# Nanobody mutations at the interface with a bacterial tetratricopeptide repeat protein

The target is a bacterial tetratricopeptide repeat-containing protein.

Target sequence: MEKRLAMLENLTSSGKADAFAWYALALEYKSKGRIDDALQTFSTLRDKDPGYIPMYLMAGSMLVEAGREDEARTWLHDGIERASAAGNAHARDEMTALLESIA

Starting nanobody, numbered sequentially: EVQLVESGGGVVQPGGSLRLSCAASGFTSGPPIMYWYRQAAGIERELIASIYRGDNTDYVDSVKGRFTISRDNSENTMYLQMNSLRAEDTGLYYCTALTMDGSSSFGGLVEYWGQGTLVTVSS

Co-folded model of the target and the binder:
């Protein structure tokens, strides 16, 4: 097992992880092709910090690449709403473009 | 521009100590997750220690109790204190930093690597 993945798993299971650590764990799973583990990790991050804007685009993008477009639409719609509320026009526009590419 | 510069490597006898430094600059998204790797001749690079936001740390078993990773956010510098050094600790030591890519709208992560500093443990 990759030691970095194991260390991130230890940190997140300890209750001491911030949103960035959960995000890093999800991306580590994604980089290893473990799509369902990545998605579960993104979902946990969303429960803990629904305002963590980067996860919506990454989860959406991952799901598009995996051919799971209905799930991707849900993540991207939620992300667009969050980015708009936060005044993050760049993230909103990026997610809008991706959503339109699968509509 | 993000830069990582290691220093503090050298030659030391078994049982000795060294303190490695990693000067970091150019981060804009708060403290990165930082790591130390080492590479002995003919072997793949090995992750040996990590330090997270909030200064939680983790280590591989071969260095637990002998090495301590820390950082000084006021100086943007990470350290690796290496005690009770053994011949098998010889190698090129790299610091790395994992952070958000500030130039990417994806919110992806980028890992930056230093050039390495050589540690030789020899009688």
């Amino acid at each position: 097992m990759e030691k970095r993945l194991a260390m991130l798993e230890n940190l997140t299971s300890s209750g001491k992880a911030d949103a960035f650590a959960w995000y890093a764990l999800a991306l580590e799973y994604k980089s290893k092709g473990r799509i369902d583990d990545a998605l579960q990790t993104f979902s946990t991050l969303r429960d803990k910090d629904p305002g963590y804007i980067p996860m919506y685009l990454m989860a959406g993008s991952m799901l598009v690449e995996a051919g799971r477009e209905d799930e991707a639409r849900t993540w991207l719609h939620d992300g667009i709403e969050r980015a708009s509320a936060a005044g993050n026009a760049h993230a909103r526009d990026e997610m809008t473009a991706l959503l339109e590419s699968i509509a | 521009e993000v830069q990582l510069v290691e220093s503090g490597g050298g030659v030391v006898q078994p049982g000795g100590s060294l303190r490695l430094s990693c000067a970091a600059s150019g981060f804009t998204s708060g403290p990165p997750i930082m790591y130390w790797y080492r590479q002995a001749a003919g072997i793949e690079r090995e992750l040996i220690a990590s330090i997270y936001r909030g200064d939680n740390t983790d280590y591989v078993d071969s260095v637990k109790g002998r090495f301590t990773i820390s950082r000084d956010n006021s100086e943007n510098t990470m350290y690796l204190q290496m005690n009770s050094l053994r011949a098998e600790d010889t190698g090129l030591y790299y610091c790395t930093a994992l952070t958000m890519d500030g130039s990417s709208s994806f919110g992806g992560l980028v890992e930056y690597w230093g050039q390495g500093t050589l540690v030789t443990v020899s009688s």

All structures are computed, and every change in binding reflects a model's assessment of the interface, not a measurement.

## CDR1 and its neighbours

Candidate 1 changes binder isoleucine 33 to leucine, tyrosine 52 to proline and tyrosine 59 to phenylalanine. The originals touch target Phe20, Leu11 and, faintly, Met7, respectively. Predicted affinity is essentially unchanged, so the starting design remains the baseline. Leu33 adds target Met7 and Pro52 keeps Leu11, but losses elsewhere may offset any gain.

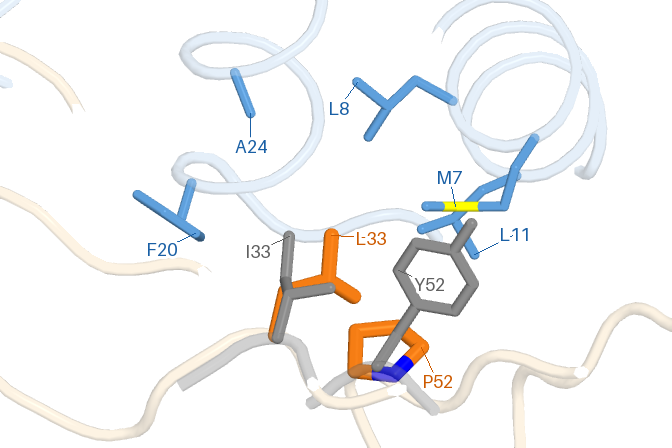
Isoleucine 33 to leucine and tyrosine 52 to proline, with old side chains gray, new ones orange, and target residues including Met7, Leu11 and Phe20 blue. These views use one predicted model apiece and draw its polar contacts as dashes; the text counts only contacts that most of the models share.

Candidate 2 mutates isoleucine 33 to valine and threonine 99 to tyrosine, both near target Phe20, and serine 105 to glycine, where the serine meets target His90 and Glu94. Expected binding is similar, and the baseline stays. Val33 retains Phe20 while Gly105 has no stable partner, suggesting that the serine is dispensable.

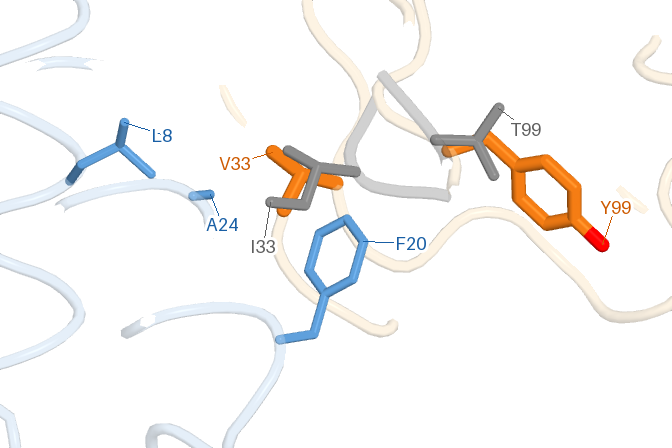
Isoleucine 33 to valine and threonine 99 to tyrosine near target Phe20.

Candidate 3 changes isoleucine 33 to phenylalanine and tyrosine 52 to methionine, at the contacts with target Phe20 and Leu11. Predicted affinity holds level, and neither is kept. Both residues reach more nonpolar surface, perhaps balanced by binder Arg53 leaving target Asp18 and Phe20.

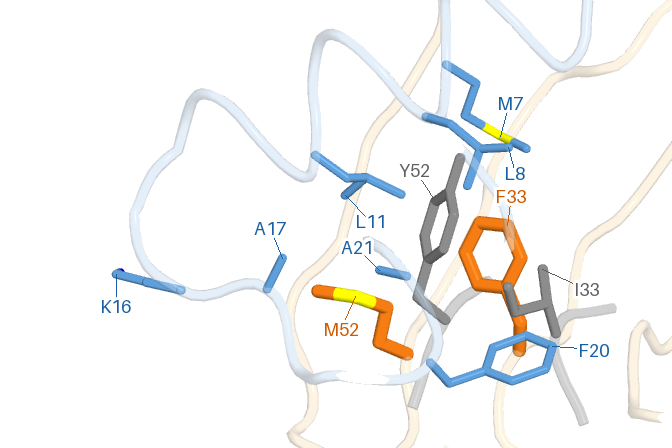
Isoleucine 33 to phenylalanine and tyrosine 52 to methionine beside target Leu8, Leu11 and Phe20.

## CDR3 and the target helices

Candidate 4 changes leucine 98 to phenylalanine and glutamate 111 to tryptophan. The leucine grazes target Phe20 and Ala24; the glutamate forms a salt bridge with target Arg4. Predicted affinity decreases sharply. No reliable binding pose emerges, plausibly because a charge pair is lost as bulk is added.

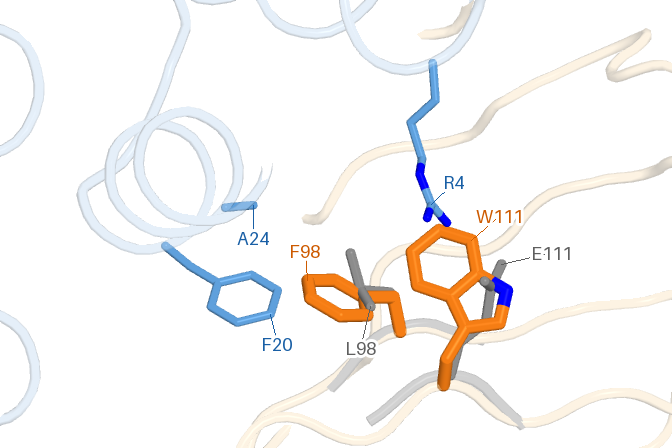
Leucine 98 to phenylalanine and glutamate 111 to tryptophan, overlaid on the baseline pose near target Arg4 and Phe20.

Candidate 5 mutates phenylalanine 106 to glycine and glycine 107 to glutamate. The ring rests on target Leu57, and the glycine backbone hydrogen-bonds to target Tyr23. This is expected to be a much weaker binder. Its placement is uncertain; removing the ring and restricting a flexible backbone may disrupt the loop.

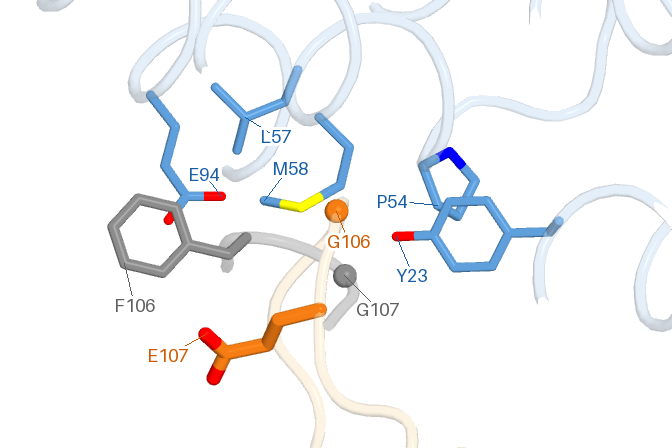
Phenylalanine 106 to glycine and glycine 107 to glutamate near target Tyr23 and Leu57.

Candidate 6 changes tyrosine 52 to asparagine and phenylalanine 106 to proline, replacing rings that contact target Leu11 and Leu57. Predicted affinity decreases. Asn52 still meets Leu11, but Pro106 only skims the target, making lost packing there the likelier cause.

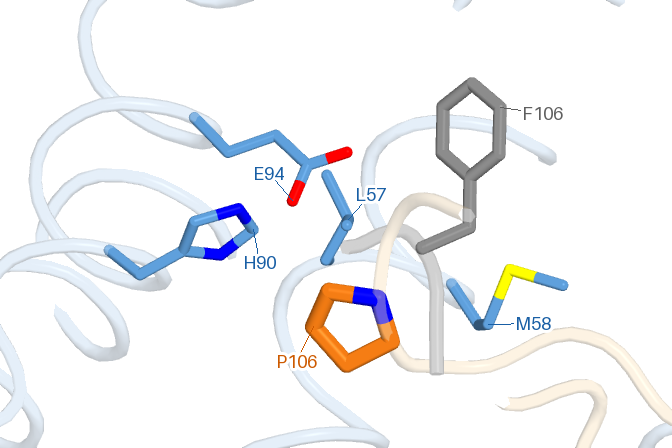
Phenylalanine 106 to proline beside target Leu57, His90 and Glu94.

Candidate 7 combines tyrosine 52 to methionine, methionine 100 to histidine and phenylalanine 106 to tyrosine. The old rings touch target Leu11 and Leu57, and the methionine lies against target Phe20, Tyr23 and Pro54. Predicted affinity increases, and this becomes the baseline. His100 keeps that packing and hydrogen-bonds to the target's own Tyr52. Tyr106 settles against target Ile53, Pro54, His90 and Ala91 and bonds to Asn88, while Met52 adds target Ala17 and Ala21. Rings with polar groups seem to suit this partly polar surface, though no mutation is isolated.

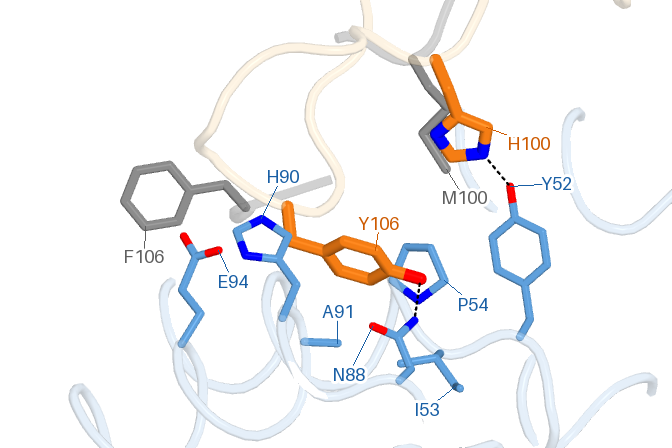
Phenylalanine 106 to tyrosine and methionine 100 to histidine among target Tyr52, Pro54 and Asn88.

Candidate 8 changes serine 105 to glutamate and leucine 109 to tyrosine. The serine now just brushes target Glu94, while the leucine sits among target Phe20, Tyr23, Ala24 and Leu27. A far weaker binder is expected. Tyr109 bonds to target Glu28 but loses Tyr23. Its ring may fit poorly, and Glu105 may be repelled by target Glu94.

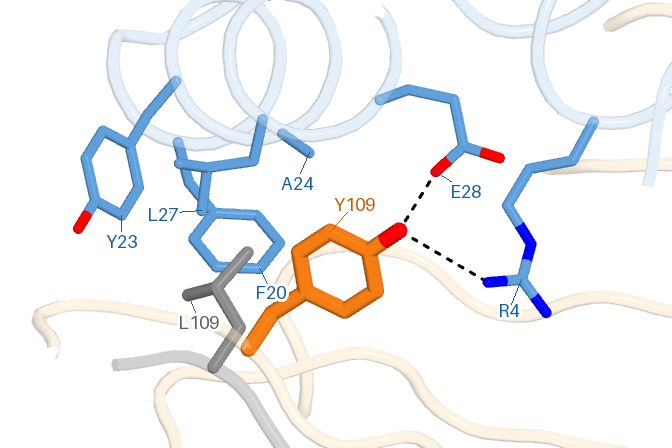
Leucine 109 to tyrosine near target Tyr23, Leu27 and Glu28.

Candidate 9 mutates histidine 100 to methionine and tyrosine 106 to arginine, replacing the hydrogen-bond partners of target Tyr52 and Asn88. Predicted affinity decreases greatly. Both bonds disappear, and the salt bridge from Arg106 to target Glu94 apparently cannot replace them and the aromatic packing.

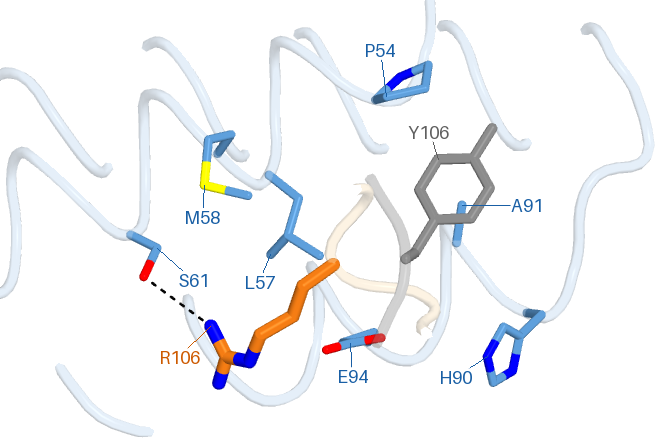
Tyrosine 106 to arginine near target Pro54, His90 and Glu94.

Candidate 10 changes leucine 98 to glycine and serine 105 to arginine. In this baseline the leucine leans on target Phe20, and the serine grazes target Glu94. The result is expected to be a weaker binder. Gly98 scarcely reaches Phe20 and binder Tyr106 loses its bond to target Asn88; either could contribute.

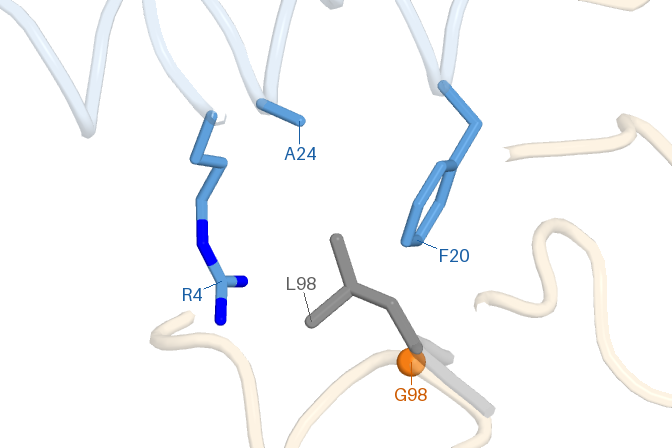
Leucine 98 to glycine near target Phe20 and Ala24.

## CDR2 and the surrounding contacts

Candidate 11 pairs asparagine 56 to threonine with histidine 100 to methionine. The asparagine hydrogen-bonds to target Ser14 and the Leu11 backbone, and the histidine to target Tyr52. Predicted affinity decreases. Both replacements retain some packing but none of these bonds, a plausible source of the loss.

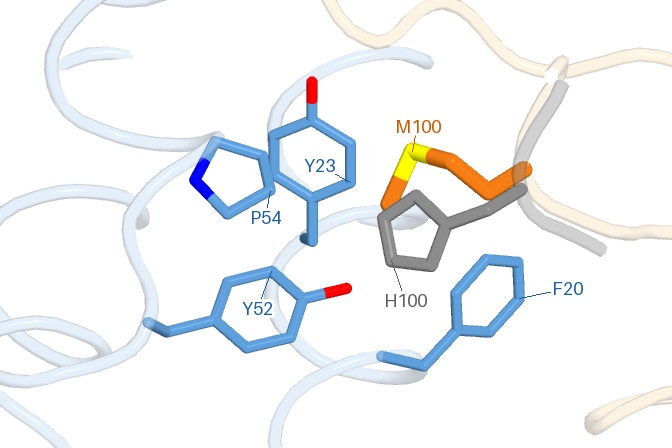
Histidine 100 to methionine among target Phe20, Tyr23, Tyr52 and Pro54.

Candidate 12 changes methionine 52 to histidine and glycine 108 to threonine. The methionine contacts target Leu11, Ala17 and Ala21; the glycine skims target Tyr23 and Met58. It is expected to be a stronger binder and becomes the baseline. His52 keeps Leu11 and hydrogen-bonds to target Asp18, while Thr108 stays peripheral. The new bond may help, though the threonine could also shape its loop.

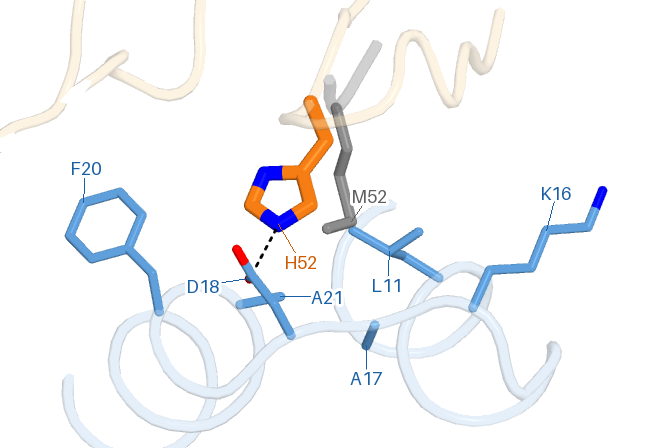
Methionine 52 to histidine beside target Leu11, Asp18 and Ala21.

Candidate 13 mutates tyrosine 35 to tryptophan, serine 50 to threonine and glutamate 111 to arginine. The tyrosine and glutamate engage target Arg4, and the serine lightly touches target Met7. Predicted affinity decreases steeply, with no dependable pose. Placing positive charge and extra bulk beside Arg4 is a likely cause.

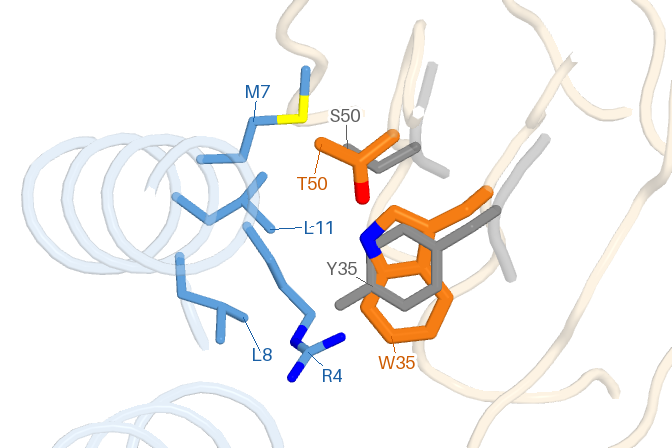
Tyrosine 35 to tryptophan and serine 50 to threonine near target Arg4 and Met7.

Candidate 14 changes isoleucine 33 to aspartate, tyrosine 106 to lysine and leucine 109 to tyrosine. The aliphatic residues both contact target Phe20, and the tyrosine covers the patch around target Pro54. Much weaker binding is expected. The complex cannot be modelled with confidence, perhaps because charges now face nonpolar surfaces.

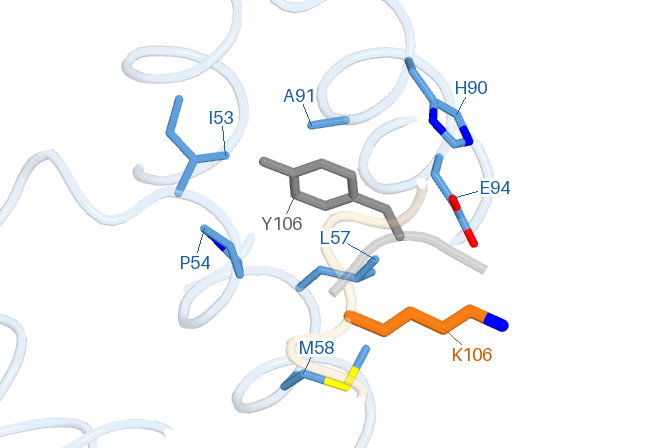
Tyrosine 106 to lysine, overlaid on the baseline pose near target Pro54, Leu57 and Glu94.

Candidate 15 mutates serine 50 to valine and serine 105 to lysine, at glancing contacts with target Met7 and Glu94. Predicted affinity hardly moves, and the baseline stands. Val50 packs against Met7, possibly offset by binder His52 and Arg53 losing their bonds to target Asp18.

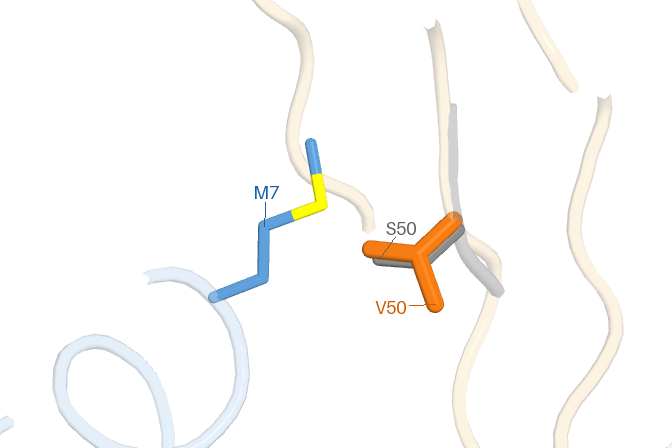
Serine 50 to valine beside target Met7.

Candidate 16 changes asparagine 56 to phenylalanine and glutamate 111 to aspartate. The asparagine, now without its earlier hydrogen bonds, touches target Leu11 and Lys16; the glutamate pairs with target Arg4. Predicted affinity increases, and both mutations enter the baseline. Phe56 lies across target Asn10, Leu11 and Ser14, Asp111 preserves the salt bridge, and the backbone of binder Asp55 bonds to target Lys16. Broader coverage of the helix may explain the gain, though the mutations are not separated.

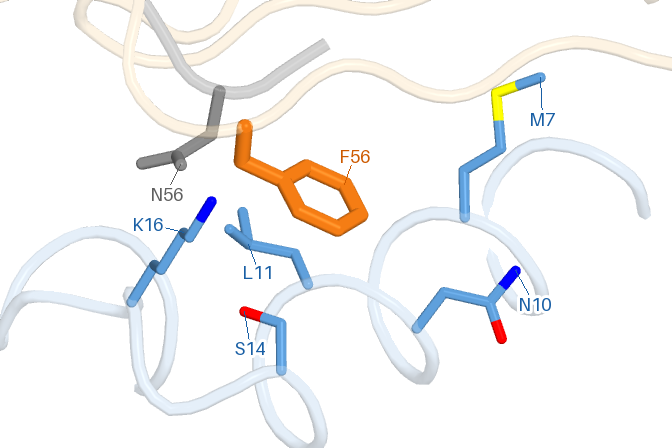
Asparagine 56 to phenylalanine near target Asn10, Leu11 and Ser14.

Candidate 17 combines phenylalanine 56 to serine, serine 104 to tyrosine and leucine 109 to methionine. The originals respectively cover target Leu11, graze His90 and nestle between Phe20 and Leu27. This is expected to be a weaker binder. Met109 keeps the leucine's partners, whereas Ser56 makes little contact and Tyr104 none consistently, so losing the ring at 56 probably contributes.

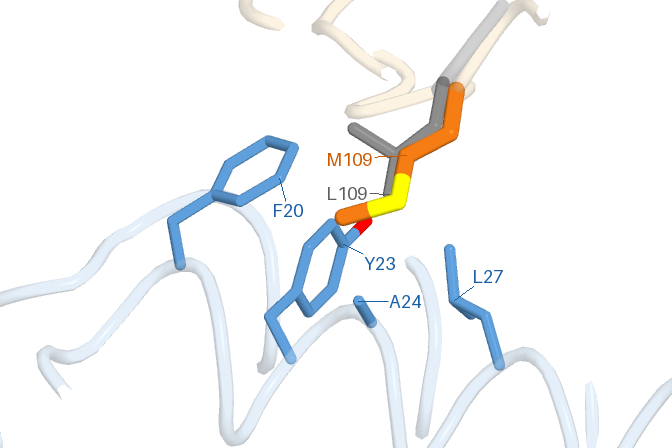
Leucine 109 to methionine among target Phe20, Tyr23, Ala24 and Leu27.

Candidate 18 changes isoleucine 33 to phenylalanine, aspartate 58 to valine and threonine 108 to leucine. The isoleucine meets target Phe20, the aspartate touches Met7 and bonds to Asn10, and the threonine skims Tyr23 and Met58. Predicted affinity decreases sharply. Val58 loses the bond, but Phe33, tolerated in candidate 3, adds packing. The contacts do not readily explain so large a drop.

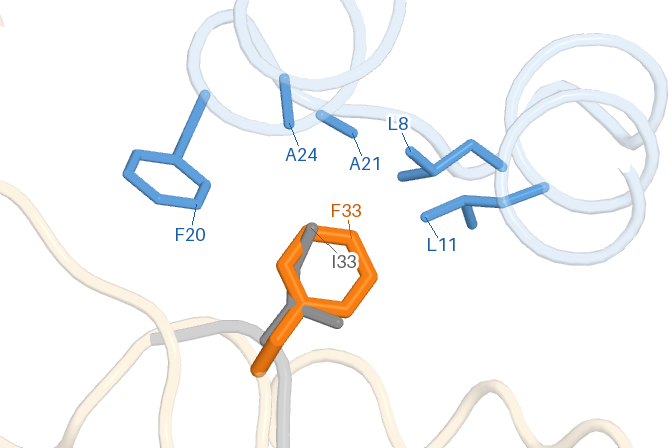
Isoleucine 33 to phenylalanine among target Leu8, Leu11, Phe20 and Ala21.

## The whole interface

Candidate 16 is the best design overall and is expected to be a much stronger binder than the start. It carries His52, Phe56, His100, Tyr106, Thr108 and Asp111.

Final sequence: EVQLVESGGGVVQPGGSLRLSCAASGFTSGPPIMYWYRQAAGIERELIASIHRGDFTDYVDSVKGRFTISRDNSENTMYLQMNSLRAEDTGLYYCTALTHDGSSSYGTLVDYWGQGTLVTVSS

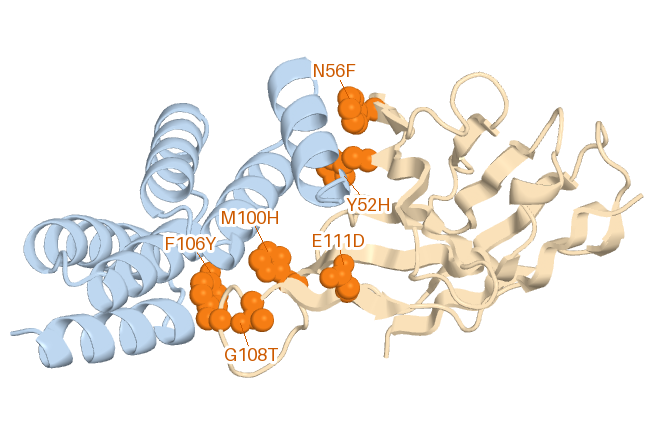
The final complex, with the target pale blue, the binder pale orange and side chains that differ from the start as orange spheres.

The predictions favor rings that both pack and hydrogen-bond: binder His100 against target Phe20, Tyr23 and Tyr52, binder Tyr106 between target Pro54 and Asn88, and binder His52 between target Leu11 and Asp18. They also favor an aromatic residue at 56 over target Leu11, aliphatic residues at 33, 98 and 109 around target Phe20, and an acid at 111 facing target Arg4. Binder Asp58 and Gly107 supply hydrogen bonds that appear worth keeping, while position 105 tolerates glycine or lysine.

Because mutations come in groups, these preferences are inferences. The predictions argue against removing the rings at 56, 100 or 106, substituting a charge for packing at 33 or 106, enlarging 109 to tyrosine, or giving up the negative charge at 111.